# Nanobody changes against a cyclophilin-like domain

The target is a bacterial cyclophilin-like domain-containing protein.

Target sequence: MRVILSLFCLFSFVLGEKMEIFVTIKEQKLKAVLAENSSAKALYKELEKGDIIINASDYGGFEKSGKLPSPLPRNDEQITMQPCDIILYSGQTFVLAYDTNSWLLTRLGKLDGISKDELKKLLGTGDAKIRLSVR

Starting nanobody, numbered sequentially along its chain: QVQLVETGGGLVQAGGSLRLSCATSGFTLDDKLAGWYRQAPGKERELVASISFDDYPFYADSVKGRFTISRDNAKNTISLEMNSLKPDDTAVYYCNIKRRGVRGSNNWGQGTQVTVSS

Here is the predicted structure of the unmutated complex.
Amino acid sequence: MRVILSLFCLFSFVLGEKMEIFVTIKEQKLKAVLAENSSAKALYKELEKGDIIINASDYGGFEKSGKLPSPLPRNDEQITMQPCDIILYSGQTFVLAYDTNSWLLTRLGKLDGISKDELKKLLGTGDAKIRLSVR
Amino acid sequence: QVQLVETGGGLVQAGGSLRLSCATSGFTLDDKLAGWYRQAPGKERELVASISFDDYPFYADSVKGRFTISRDNAKNTISLEMNSLKPDDTAVYYCNIKRRGVRGSNNWGQGTQVTVSS
């Protein structure tokens, strides 16, 4: 049955299953597990149409961020983002956290398989080019 | 000098209503996160509600459906309308303003007492 999900030609995934995307920085392709919300689902649907490249700027010493091509549904909560969190700020700003900050934010997902220190080194100082993909 | 002054607290019967107001001065509200926090005796200060610069609100579960936060950036005010008040809402209520991009940039008022009698 595990192959059945890949054989359901009508849907590439089953409702309730974890959605995953890839985040590529400096040729290193990282997996991210998406949150269970309409914002994350909308991001996934946009990525099915093609990759998104974000020329992200450093902000505040805790994130790299840049605008998505189009706004996504907004599900803000007052949260403290953690390193490796993937966040939507104000409906259209993609955020990759490498340190903590508390704000009204929408969770999109979290990077898997990388530590805070490794992520900071990978992102470097200043601007970072971040590619989002479903494959 | 940044100042936040809360008004509108007082004594009210359970089921009653109050409206808190926070007047801000010394800065504009434009890109700031505004919020109301409360602290009951012997308890930690807790978030009650917050509101983004573009009027997106968030509420603690304990107050959802009873409280409404609003902001008026032109008047530099943040308001909290409290309906269906319960004795458990008794606390000192504090207005708070944070700047994005500046860690630890909380600005607090001195607080206003809300007491809800049973």

Every structure and binding effect described here is computed, and none is measured.

## CDR2 and the target's loops

What does Y56E, in the nanobody's CDR2, do to the starting design, the first baseline? Predicted affinity falls sharply. Tyr56 lies against target Arg74 and Asp76 and hydrogen-bonds to their backbones, whereas the glutamate variant yields no reliable bound structure. A negative charge apparently cannot replace the ring and its hydroxyl.

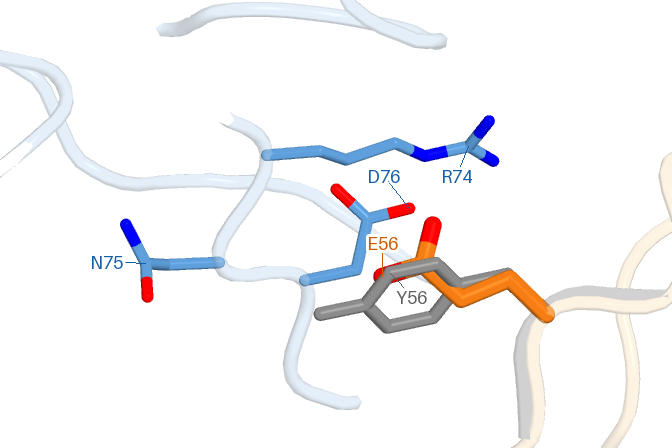
Y56E overlaid on the earlier pose, with the old side chain gray, the new one orange and target Arg74, Asn75 and Asp76 blue. The close-ups each come from a single predicted structure, whose polar contacts are dashed; some don't hold up in repeat predictions, and the text doesn't count them.

How does F53R, also in CDR2, fare? It brings a large predicted loss. Phe53 only grazes target Tyr89 and Ser90, yet with arginine the binder cannot be placed with confidence. With so little contact to lose, the incoming charge or length is the likelier cause.

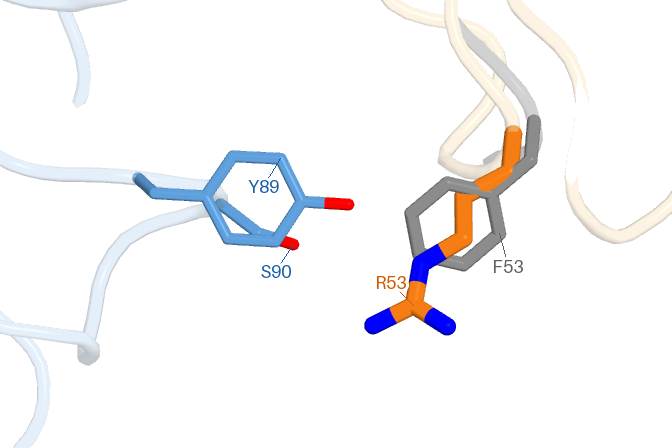
F53R overlaid on the earlier pose, beside target Tyr89 and Ser90.

## CDR3 and the target's aromatic patch

What follows from K98Y in CDR3? The modelled interface deteriorates badly. Lys98 hydrogen-bonds to the backbone of target Ser102 and rests on Trp103, while the variant has no dependable pose. A rigid ring may not fit where the flexible chain does.

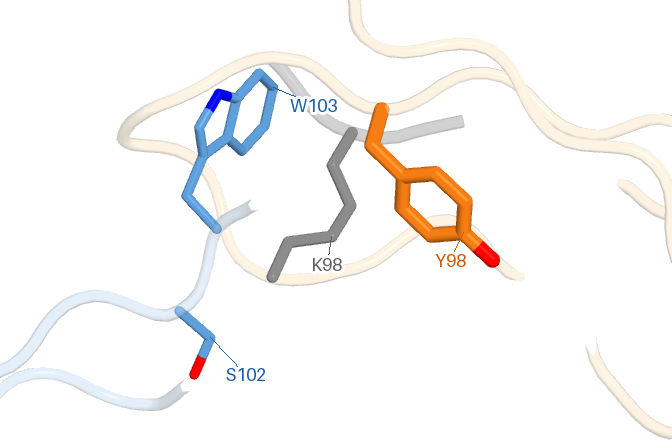
K98Y beside target Ser102 and Trp103.

And R100Y, further along CDR3? Predicted affinity rises, and this becomes the baseline. Arg100 contacts target Tyr59, Tyr89 and Trp103, with a salt bridge to Glu63 and a hydrogen bond from its own backbone to Tyr59. Tyr100 gives up those two bonds but keeps the aromatic neighbours, adds packing with target Phe62 and Glu63, and hydrogen-bonds to Glu63. A polar-tipped ring seems to suit this aromatic patch and its carboxylate.

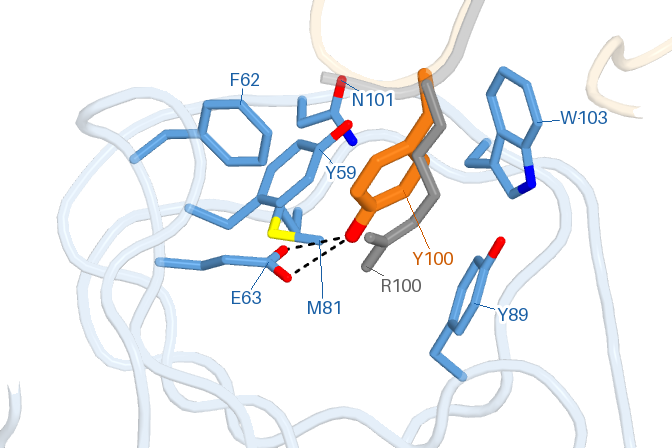
R100Y among target Tyr59, Phe62, Glu63, Tyr89 and Trp103.

## Around target Trp103, Leu104 and Arg74

Back in CDR2, what does F53L do? Predicted affinity holds about level, and the baseline keeps Phe53. Leucine trades faint contact with target Tyr89 and Ser90 for packing against Trp103, with no evident net benefit.

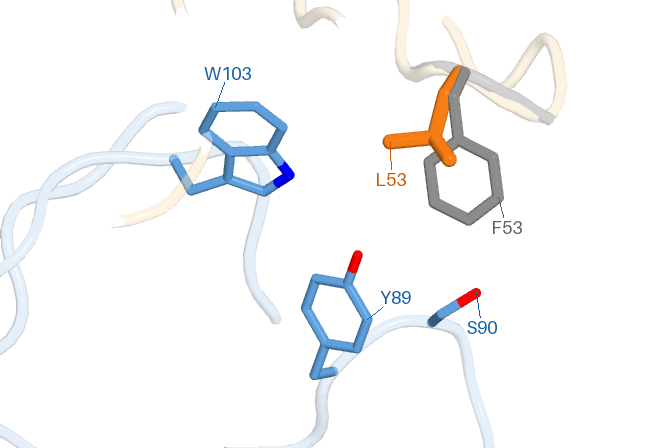
F53L near target Tyr89, Ser90 and Trp103.

How does Y56I compare with the baseline? The predicted loss is large. Isoleucine merely brushes target Arg74, Asp76 and Leu104, without tyrosine's close packing or hydrogen bonds. Hydrophobic character alone appears insufficient for a loop that offers polar backbone groups.

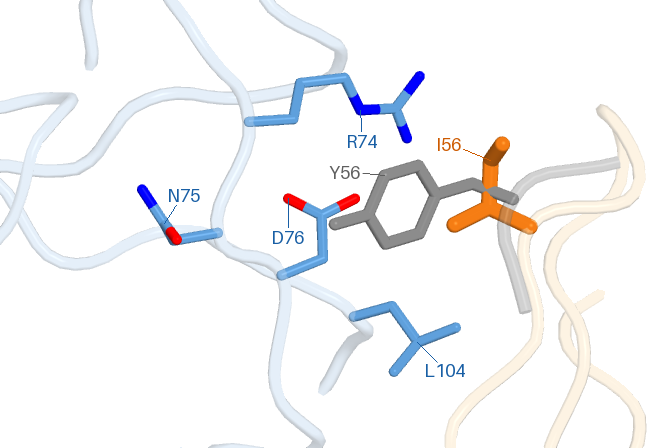
Y56I near target Arg74, Asp76 and Leu104.

What happens when R99E reverses a charge in CDR3? The modelled interface is about as good as before, so Arg99 stays. Either residue makes only glancing contact with target Trp103, which probably explains the tolerance.

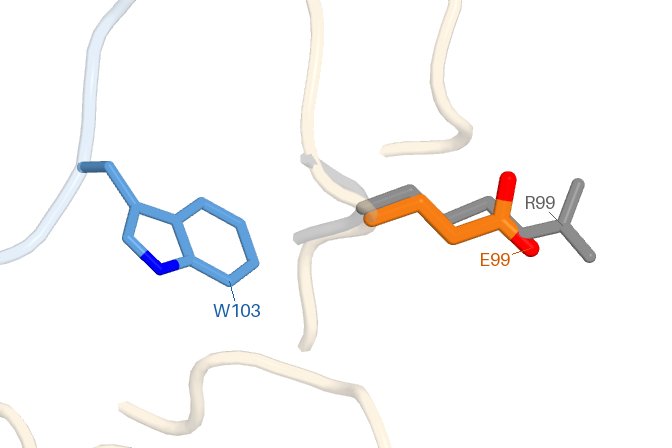
R99E beside target Trp103.

What is the effect of S50V in CDR2? There is no clear predicted gain or loss, and Ser50 is retained. Valine meets target Leu104, but the hydrogen bonds to target Gln78 from Ser50 and framework Tyr37 both disappear. The new nonpolar contact may offset the lost polar ones.

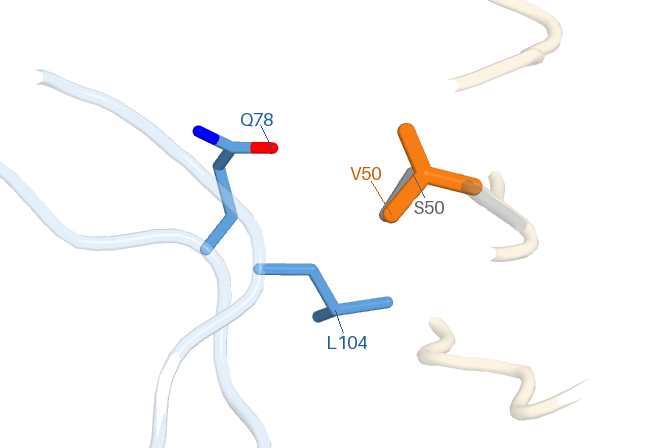
S50V with target Gln78 and Leu104.

Where does Y56H leave the design? Predicted affinity falls steeply. Histidine still leans on target Arg74 but loses the Asp76 packing and the bonds to the loop's backbone. Binder Tyr37 also loses its bond to target Gln78. The smaller ring probably lacks tyrosine's reach.

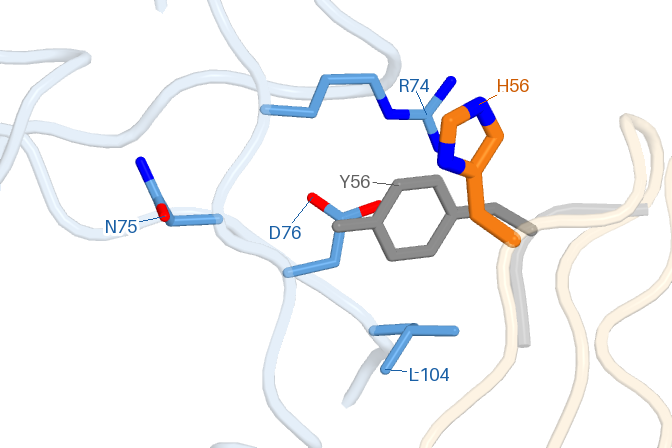
Y56H near target Arg74, Asp76 and Leu104.

What comes of K98Q in CDR3? Predicted affinity is essentially unchanged, and Lys98 remains. In this baseline, lysine simply rests on target Trp103. Glutamine skims Ser102 and Trp103, and binder Tyr37's bond to target Gln78 is lost. This tolerance suggests that the earlier tyrosine suffers from its bulk more than from the missing charge.

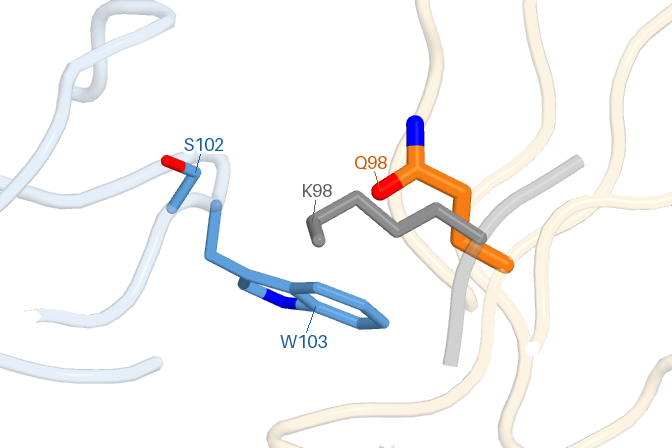
K98Q beside target Ser102 and Trp103.

## CDR3 and CDR1 against the target's strands

How does the design respond to Y100L? The modelled interface deteriorates severely. Tyr100 spans target Tyr59, Phe62, Tyr89 and Trp103 and bonds to Glu63, but the leucine variant finds no convincing binding position. A shorter, branched side chain presumably cannot cover this patch, and it has no hydroxyl to offer.

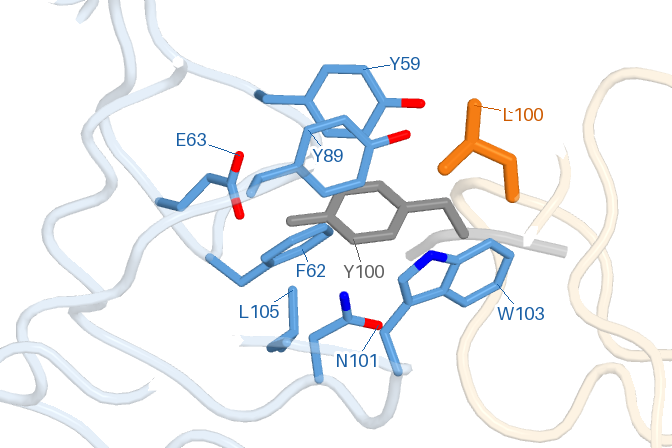
Y100L overlaid on the earlier pose, among target Tyr59, Phe62, Glu63, Tyr89 and Trp103.

In CDR1, what does L33R bring? It gives a large predicted loss. Leu33 nestles against target Trp103 and Leu104, and with arginine the binder's placement becomes uncertain. Forcing a long, charged side chain onto this nonpolar pair is probably costly.

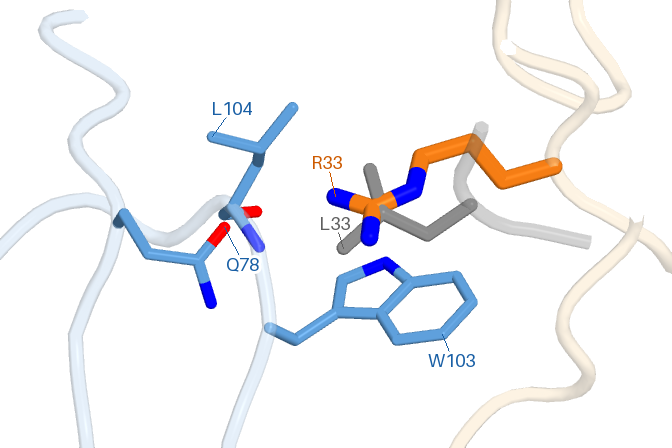
L33R near target Gln78, Trp103 and Leu104.

What about Y100F in CDR3? Predicted affinity falls, though less than with leucine. Phenylalanine keeps contact with target Tyr59, Tyr89 and Trp103, but loses the Glu63 hydrogen bond and the packing with Phe62 and Glu63. Together, the two replacements suggest that both ring and hydroxyl contribute.

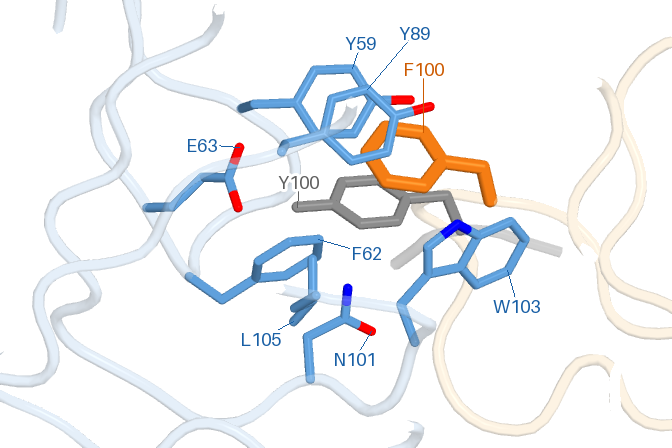
Y100F among target Tyr59, Phe62, Glu63, Tyr89 and Trp103.

## CDR2 and the periphery

What does F53E do in CDR2? The modelled interface improves, and the change joins R100Y in the baseline. Where phenylalanine hardly engages target Tyr89 and Ser90, glutamate hydrogen-bonds to Tyr89 and Trp103 and lies against Trp103. Binder Ser52 also gains contact with target Leu104, and binder Asp54 bonds to target Ser90. Tyrosine's hydroxyl and tryptophan's ring NH are hydrogen-bond donors, which may explain why an acceptor does better here than phenylalanine, leucine or arginine.

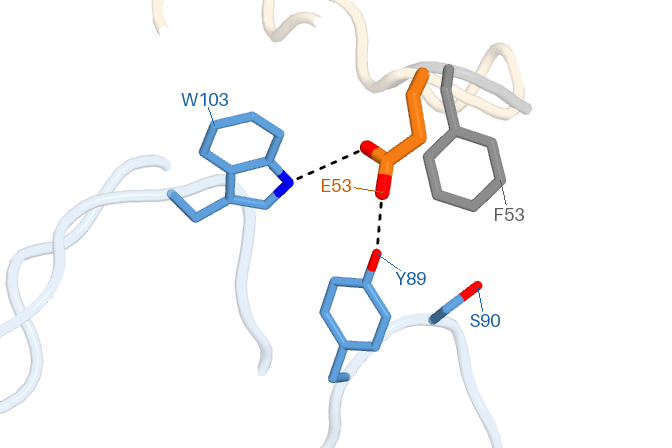
F53E near target Tyr89, Ser90 and Trp103.

How does Y56R fare on this baseline? Predicted affinity falls a long way. Arginine still touches target Arg74, but brings like charges together and loses tyrosine's backbone bonds and Asp76 contact. The bonds from binder Tyr37 to target Gln78 and binder Asp54 to target Ser90 also vanish. Repulsion may contribute, although the losses with acidic and neutral replacements point to the missing tyrosine as the common cause.

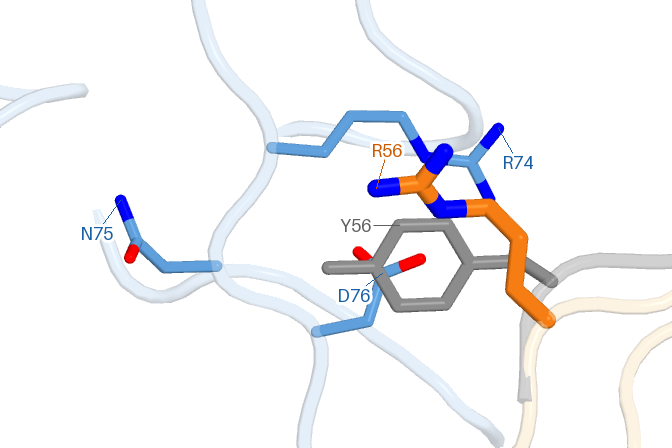
Y56R beside target Arg74, Asn75 and Asp76.

What results from D30S/N106D, which alters CDR1 and CDR3 together? The round gives a predicted gain, and both changes enter the baseline. Neither position holds a consistent contact with the target before or after, so the contacts do not explain the result. Neither change is tested alone, so the credit cannot be divided.

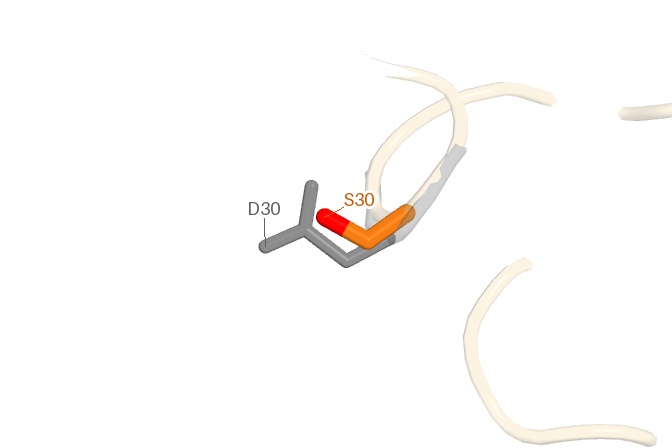
D30S, with no target residue close enough to be drawn.

What happens with E53D in CDR2? The modelled interface deteriorates, so Glu53 stays. Aspartate scarcely reaches target Tyr89 and Trp103 and makes neither of glutamate's hydrogen bonds. The charge is the same but the side chain is one carbon shorter, which suggests that reach matters.

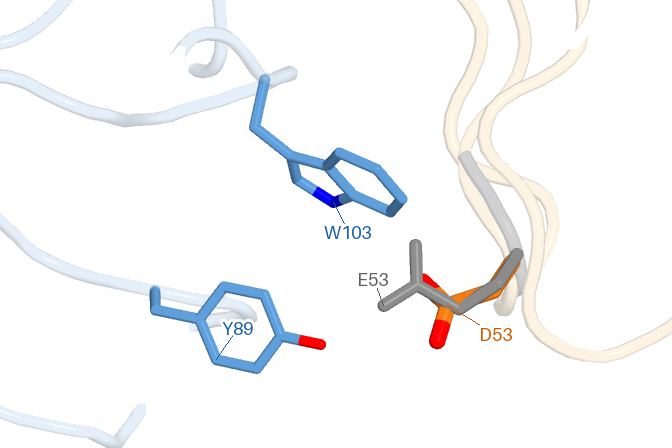
E53D beside target Tyr89 and Trp103.

## The whole interface

The best design overall carries D30S/F53E/R100Y/N106D. It shows a large predicted gain over the start, and its interface is modelled with confidence.

Final sequence: QVQLVETGGGLVQAGGSLRLSCATSGFTLSDKLAGWYRQAPGKERELVASISEDDYPFYADSVKGRFTISRDNAKNTISLEMNSLKPDDTAVYYCNIKRYGVRGSDNWGQGTQVTVSS

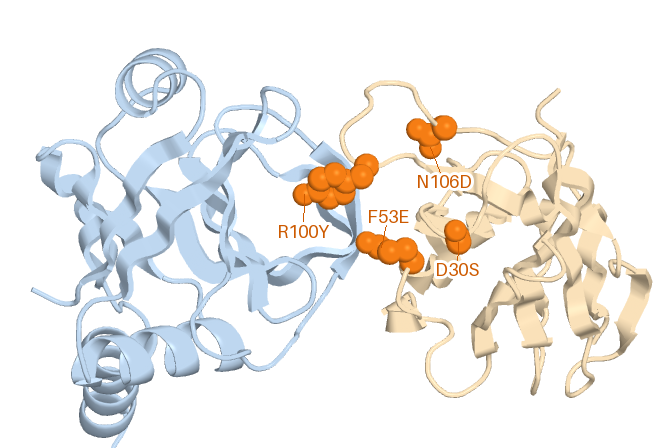
The final complex, with the target pale blue, the binder pale orange and the side chains of D30S/F53E/R100Y/N106D as orange spheres.

The predictions favor tyrosine at two binder positions. Tyr56 supplies a ring and hydrogen bonds for the target loop at Arg74 and Asp76. Tyr100 covers the target's aromatic patch and bonds to Glu63. At binder position 53 they favor an acceptor with glutamate's length, able to reach target Tyr89 and Trp103. At position 33, nonpolar leucine suits target Trp103 and Leu104, though arginine is the only alternative tried.

Around these, binder Asp54 forms a salt bridge with target Arg74, and binder Leu47 and Phe58 lie against the target strand bearing Gln78, but no round tests them. Binder positions 50, 98 and 99 tolerate valine, glutamine and glutamate respectively, without predicted benefit.

The predictions argue against replacing either Tyr56 or Tyr100, putting arginine at binder position 33 or 53, placing a bulky ring at 98, or shortening Glu53 to aspartate.